Client: The target is a DUF771 domain-containing protein: MSQTLTVTIPDTHVLIPKVELEKLISKTLPVTWTMEDLIQESKLSRYLIFKRILEVPRFNKYLKENGIWFEGQGGSSSHYFDAELMRKFLKDYKKEIYNG

The starting antibody Fv is: VH: EVQLLESGGGLVQPGGSLRLSCAASGFLFGYQWMSWVRQAPGKGLEWVSSINPEGNLTYYADSVKGRFTISRDNSKNTLYLQMNSLRAEDTAVYYCARIDVMRYFYWMYMAVWGQGTTVTVSS VL: QAVLTQPASLSASPGASASLTCTLRSGFNVGDYNIYWYQQKPGSPPQYLLRYKSDSDKQQGSGVPSRFSGSKDASANAGILLISGLQSEDEADYYCMIVDLFVLVFGGGTKLTVL

Consultant: The structures and outcomes here are all computed predictions, with no assay behind them.

Client: Numbering sequentially along the heavy (H:) and light (L:) chains, with target residues unprefixed, what do R to S at position H:98 and F to L at position H:105 together do to predicted affinity?

Consultant: They are predicted to reduce it. In the starting CDR-H3, H:R98 hydrogen-bonds to the backbone of the target's E65, and H:F105 rests against Y80. The variant has no reliable modelled pose, so its contacts are unknown. Serine probably lacks the reach for that bond, and leucine gives up an aromatic pairing, but their effects cannot be separated. The starting design remains the incumbent, the best so far.

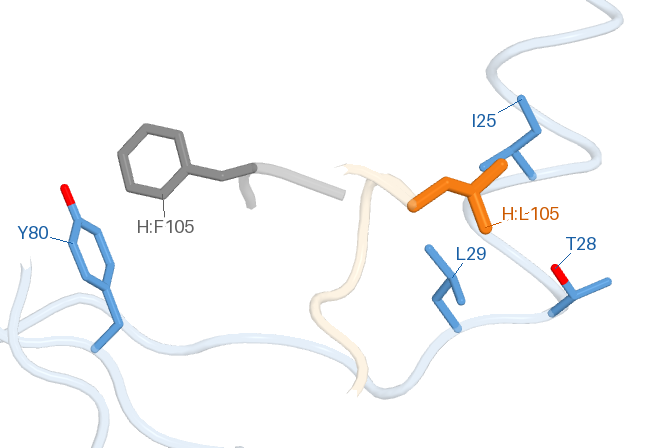
F to L at position H:105, overlaid on the earlier pose near L29 and Y80, with the old side chain gray, the new one orange and target residues blue. The close-ups each come from a single predicted structure, whose polar contacts are dashed; the text goes by what most predictions agree on, which may be fewer bonds.

Client: Is F to T at position L:102 something I'd regret ordering, binding-wise?

Consultant: Probably; predicted binding gets worse. L:F102 in CDR-L3 lies against the target's L29, and the threonine variant cannot be placed with confidence. A small, polar side chain is plausibly a poor cover for that leucine, so phenylalanine stays.

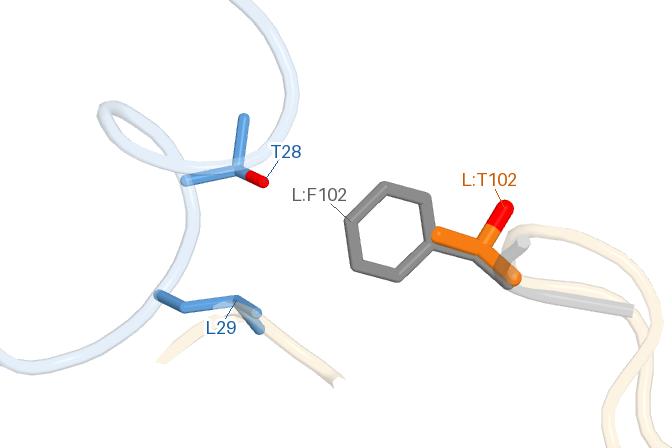
F to T at position L:102, overlaid on the earlier pose beside T28 and L29.

Client: Is the variant with R to T at position H:103 predicted to bind less well than the incumbent?

Consultant: Yes, less well in the prediction. H:R103 in CDR-H3 lies along L29, P30 and V31, and its backbone hydrogen-bonds to T32. No dependable pose emerges with threonine. The likely difficulty is that a short, branched side chain cannot follow this target loop as arginine does.

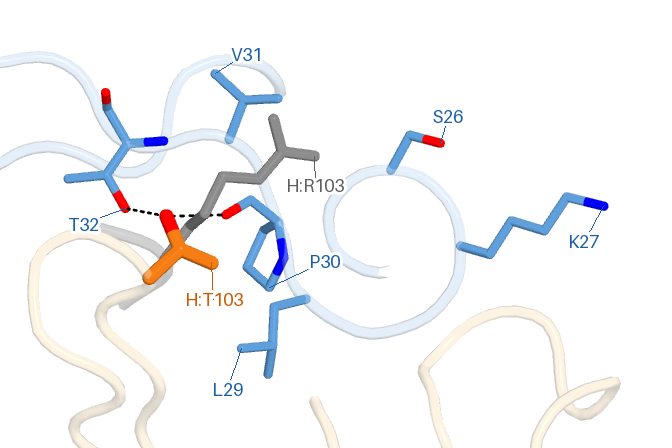
R to T at position H:103, with the target stretch from S26 to T32.

Client: Is weaker binding predicted for V to A at position H:101 together with Y to R at position H:104?

Consultant: No; far better binding is predicted, and this variant becomes the incumbent. In CDR-H3, H:V101 touches L29 and P30, whereas alanine touches only P30. H:R104 keeps the tyrosine's contacts with T32 and Y80 and adds a hydrogen bond from its own backbone to T32. Nearby, H:R103 gains bonds to the backbones of K27 and P30, although L:K58 loses its backbone bond with Q73. CDR-H3 seems to settle more closely against the target, but neither replacement can take the credit alone.

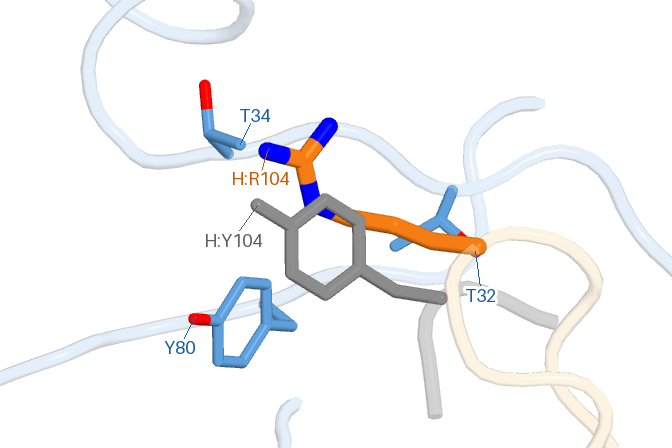
Y to R at position H:104, with T32, T34 and Y80.

Client: Report the expected binding outcome of Q to K at position H:32.

Consultant: Likely improved relative to the incumbent, so lysine is carried forward. H:Q32 in CDR-H1 hydrogen-bonds to the backbone of N66, while H:K32 reaches the backbones of both N66 and G67. Its longer, positively charged side chain probably suits the carbonyl oxygens exposed where the target's helix gives way to a loop.

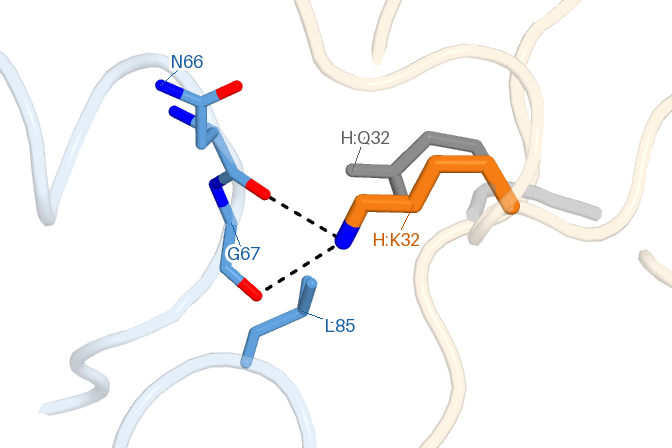
Q to K at position H:32, with N66, G67 and L85.

Client: What does A to M at position H:101 do to predicted affinity?

Consultant: It reduces predicted affinity. Methionine keeps alanine's contact with P30 and also reaches L29, as valine does, but H:W33 and H:L57 both lose touch with T28. Extra bulk at this CDR-H3 position may hold the neighbouring loops away from the target. Alanine stays.

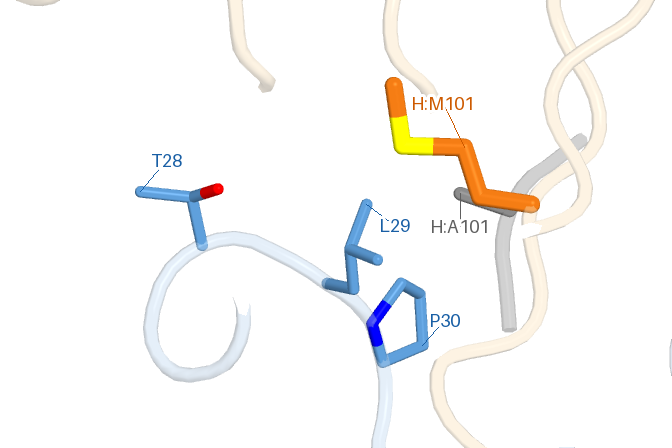
A to M at position H:101, with T28, L29 and P30.

Client: Would I regret ordering L to D at position H:28 combined with K to H at position H:32?

Consultant: Probably; computed binding gets far worse. In CDR-H1, H:L28 sits against N66 and K88 and bonds to N66 through its backbone, while H:K32 bonds to N66 and G67. The variant yields no trustworthy pose. Aspartate removes a nonpolar surface, and histidine is shorter than lysine and mostly uncharged, so either could contribute.

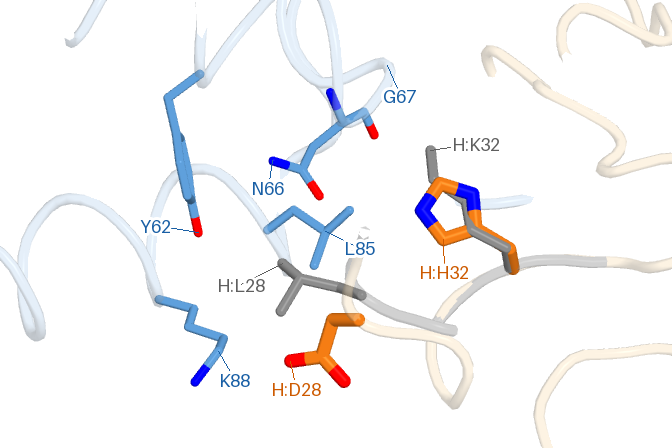
L to D at position H:28 and K to H at position H:32, overlaid on the earlier pose near N66, G67 and K88.

Client: Is the variant with K to L at position H:32 expected to bind less well than the incumbent?

Consultant: Yes, it is predicted to bind less well. Leucine only grazes N66, and its side chain cannot donate lysine's hydrogen bonds to the N66 and G67 backbones. Taken with the glutamine result, this suggests that the site rewards a donor able to reach both.

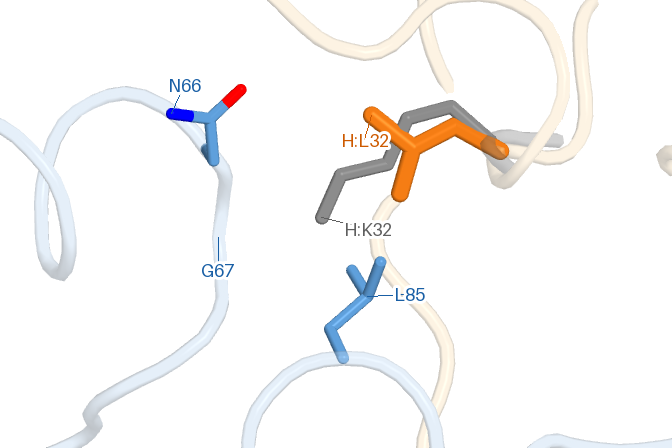
K to L at position H:32, with N66, G67 and L85.

Client: Would weaker binding be expected from Y to E at position H:106 with L to P at position L:101?

Consultant: Yes, much weaker binding is predicted. H:Y106 in CDR-H3 touches S26, and L:L101 in CDR-L3 nestles against K18, L21, E22 and I25 on a target helix. Neither new residue keeps a stable contact. K18 also loses its hydrogen bond with L:Y33 and its salt bridge with L:D100, and H:M108 leaves L29. Proline may reshape CDR-L3, and glutamate lacks tyrosine's broad ring, but the share of each is unknown.

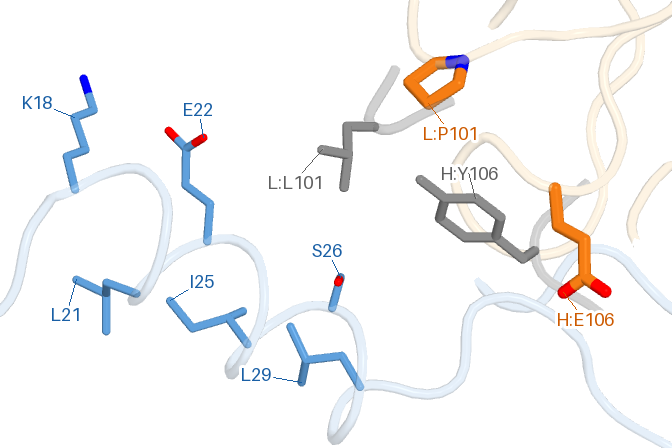
L to P at position L:101 and Y to E at position H:106, with K18, L21, E22, I25 and S26.

Client: Report the expected binding outcome of L to E at position H:28.

Consultant: Likely severely impaired relative to the incumbent. Leucine fits against N66 and K88, whereas the glutamate variant has no convincing placement. An acid might look like a natural partner for K88, but the result suggests that nonpolar packing matters more here than a possible charge pair.

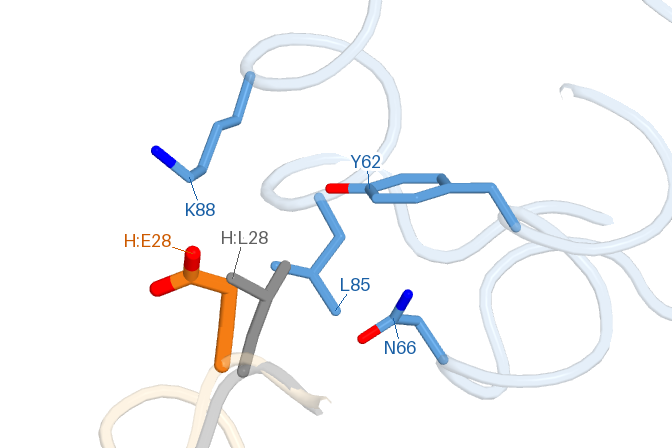
L to E at position H:28, overlaid on the earlier pose near Y62, N66, L85 and K88.

Client: What does F to W at position L:28 do to computed affinity?

Consultant: It leaves predicted affinity about the same. L:F28 in CDR-L1 only brushes K18, and tryptophan makes no consistent target contact. The position appears too peripheral for a larger ring to matter, and the incumbent keeps phenylalanine.

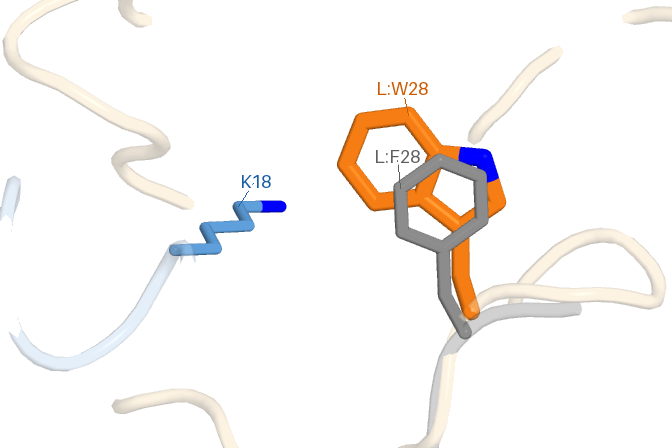
F to W at position L:28, with K18.

Client: Is W to M at position H:107 something I'd regret ordering?

Consultant: No, it improves predicted binding and joins the incumbent. Both side chains lean on F70 from CDR-H3, so the contacts do not explain the gain. Flexible methionine may fit against that ring more easily than rigid tryptophan, though that is conjecture.

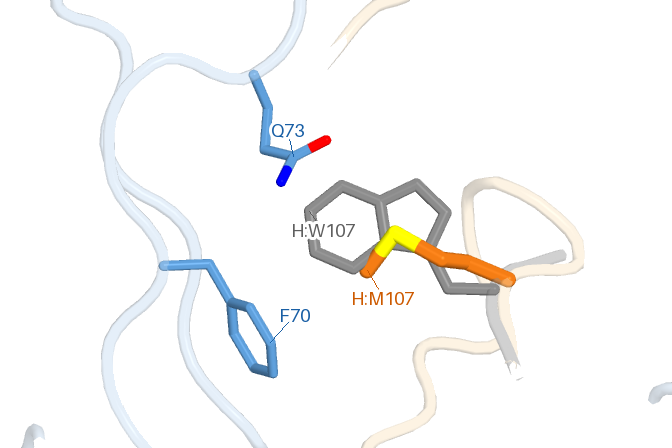
W to M at position H:107, with F70 and Q73.

Client: Is the variant with D to I at position H:100 and F to D at position H:105 predicted to bind less well than the incumbent?

Consultant: Yes, far less well as modelled. Isoleucine keeps the contact that H:D100 makes with F70, but aspartate at H:105 loses phenylalanine's hold on Q73 and Y80. Beyond these CDR-H3 sites, H:L28 parts from K88, H:W33 parts from T28, and H:R103 loses its backbone bond to T32. Removing the ring is a plausible cause, since both variants lacking it fare worse, but each carries a second replacement.

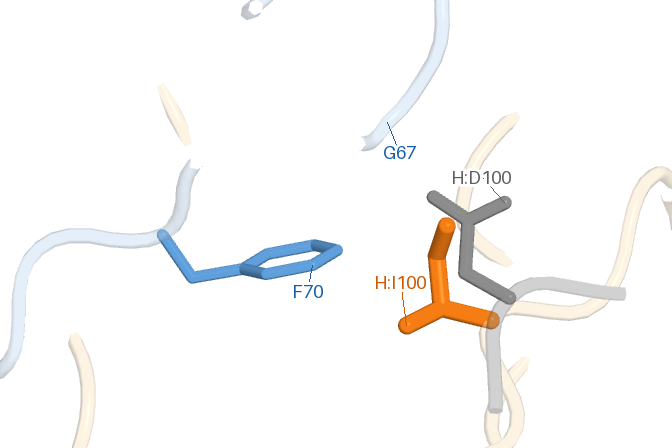
D to I at position H:100, with G67 and F70.

Client: Is weaker binding predicted for L to D at position H:28 alone?

Consultant: Yes, far weaker binding is predicted. Leucine's fit against N66 and K88 gives way to an uncertain pose, even with H:K32 intact. Aspartate is therefore damaging by itself. Both acids fare badly despite their different lengths, which points to negative charge or lost hydrophobic surface as the problem.

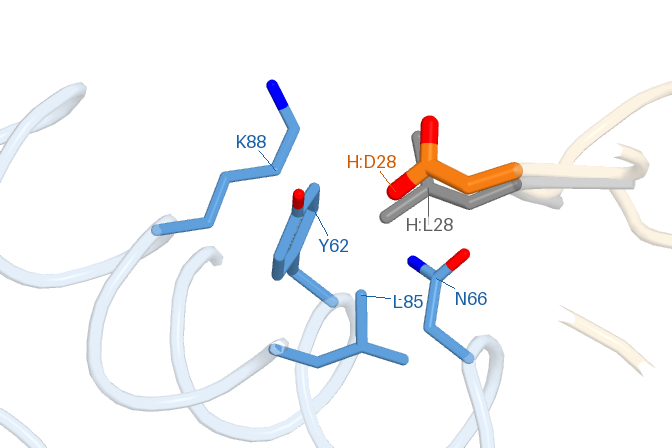
L to D at position H:28, overlaid on the earlier pose near Y62, N66, L85 and K88.

Client: Report the expected binding outcome of M to L at position H:102.

Consultant: Likely comparable to the incumbent. H:M102 in CDR-H3 meets T32, F70 and Y80. Leucine keeps T32 and F70 and trades Y80 for D82, while H:Y106 loses contact with L29. Either medium-sized hydrophobic side chain seems to fill the space, and methionine is retained.

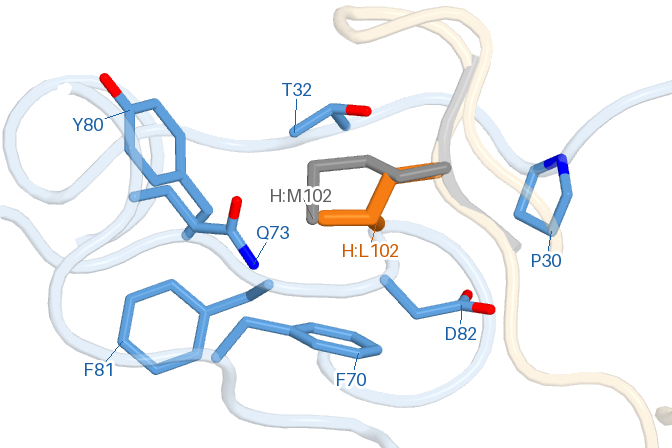
M to L at position H:102, with T32, F70, Y80 and D82.

Client: What do Y to L at position H:31 and R to E at position H:104 do to modelled affinity?

Consultant: They sharply reduce predicted affinity. H:Y31 in CDR-H1 spans E84, L85 and K88, whereas leucine misses K88. Glutamate at H:104 still touches T32 and Y80 but lacks the backbone bond to T32. H:L28 also shifts its packing from N66 to L85, and H:W33 loses L29. Since the T32 bond uses the binder's main chain, arginine may help by positioning CDR-H3, but this pair does not isolate its role.

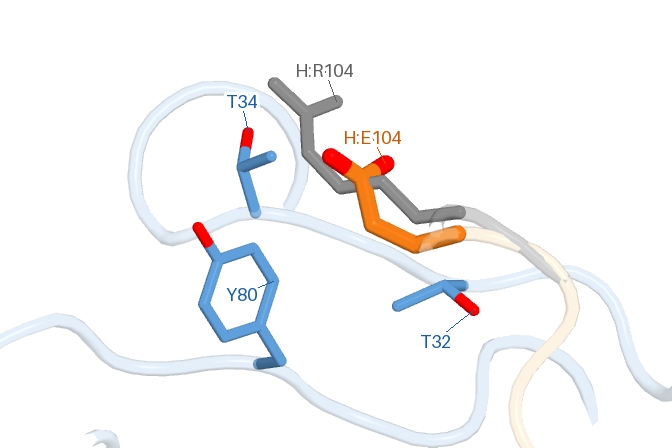
R to E at position H:104, with T32, T34 and Y80.

Client: Would I regret ordering K to H at position L:58?

Consultant: Not really; predicted binding is essentially unchanged. This CDR-L2 residue keeps its backbone-to-backbone hydrogen bond with G74, while its packing moves from G75 to G74. A main-chain interaction probably tolerates either side chain. Lysine stays.

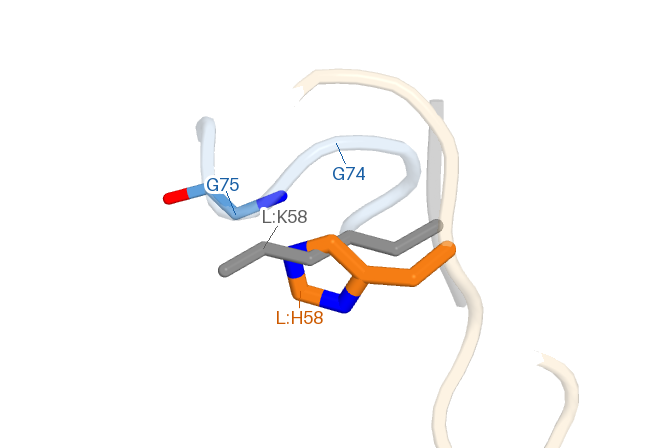
K to H at position L:58, with G74 and G75.

Client: Which design ranks best overall?

Consultant: The one with Q to K at position H:32, V to A at position H:101, Y to R at position H:104 and W to M at position H:107. It is predicted to bind far better than the start, with a confidently modelled interface. Its sequence is: VH: EVQLLESGGGLVQPGGSLRLSCAASGFLFGYKWMSWVRQAPGKGLEWVSSINPEGNLTYYADSVKGRFTISRDNSKNTLYLQMNSLRAEDTAVYYCARIDAMRRFYMMYMAVWGQGTTVTVSS VL: QAVLTQPASLSASPGASASLTCTLRSGFNVGDYNIYWYQQKPGSPPQYLLRYKSDSDKQQGSGVPSRFSGSKDASANAGILLISGLQSEDEADYYCMIVDLFVLVFGGGTKLTVL

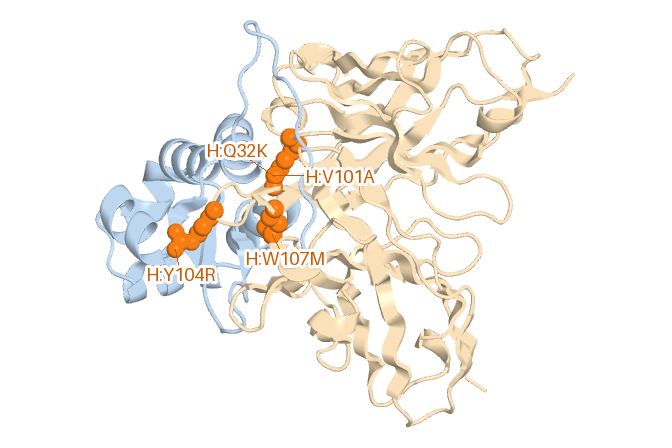
The whole final complex, with the target pale blue, the binder pale orange and side chains that differ from the start as orange spheres.

Client: What does this target want from a binder?

Consultant: The predictions favor a CDR-H3 that lies closely along S26 to T32 and covers F70 and Y80. That means a long arginine at H:103 bonding to the target's backbone, a small residue at H:101, methionine or leucine at H:102, and methionine over tryptophan at H:107. Arginine at H:98 and H:104 and phenylalanine at H:105 also look useful, though that evidence comes only from paired replacements.

Around that loop, they favor hydrophobic leucine at H:28, lysine at H:32 for the N66 and G67 backbones, and phenylalanine at L:102 against I25 and L29. Leucine at L:101 probably helps hold the helix bearing K18. L:28 and L:58 tolerate the replacements tried, without gain.

They argue against acids at H:28, a nonpolar side chain at H:32, added bulk at H:101, and small polar substitutes at H:103 or L:102.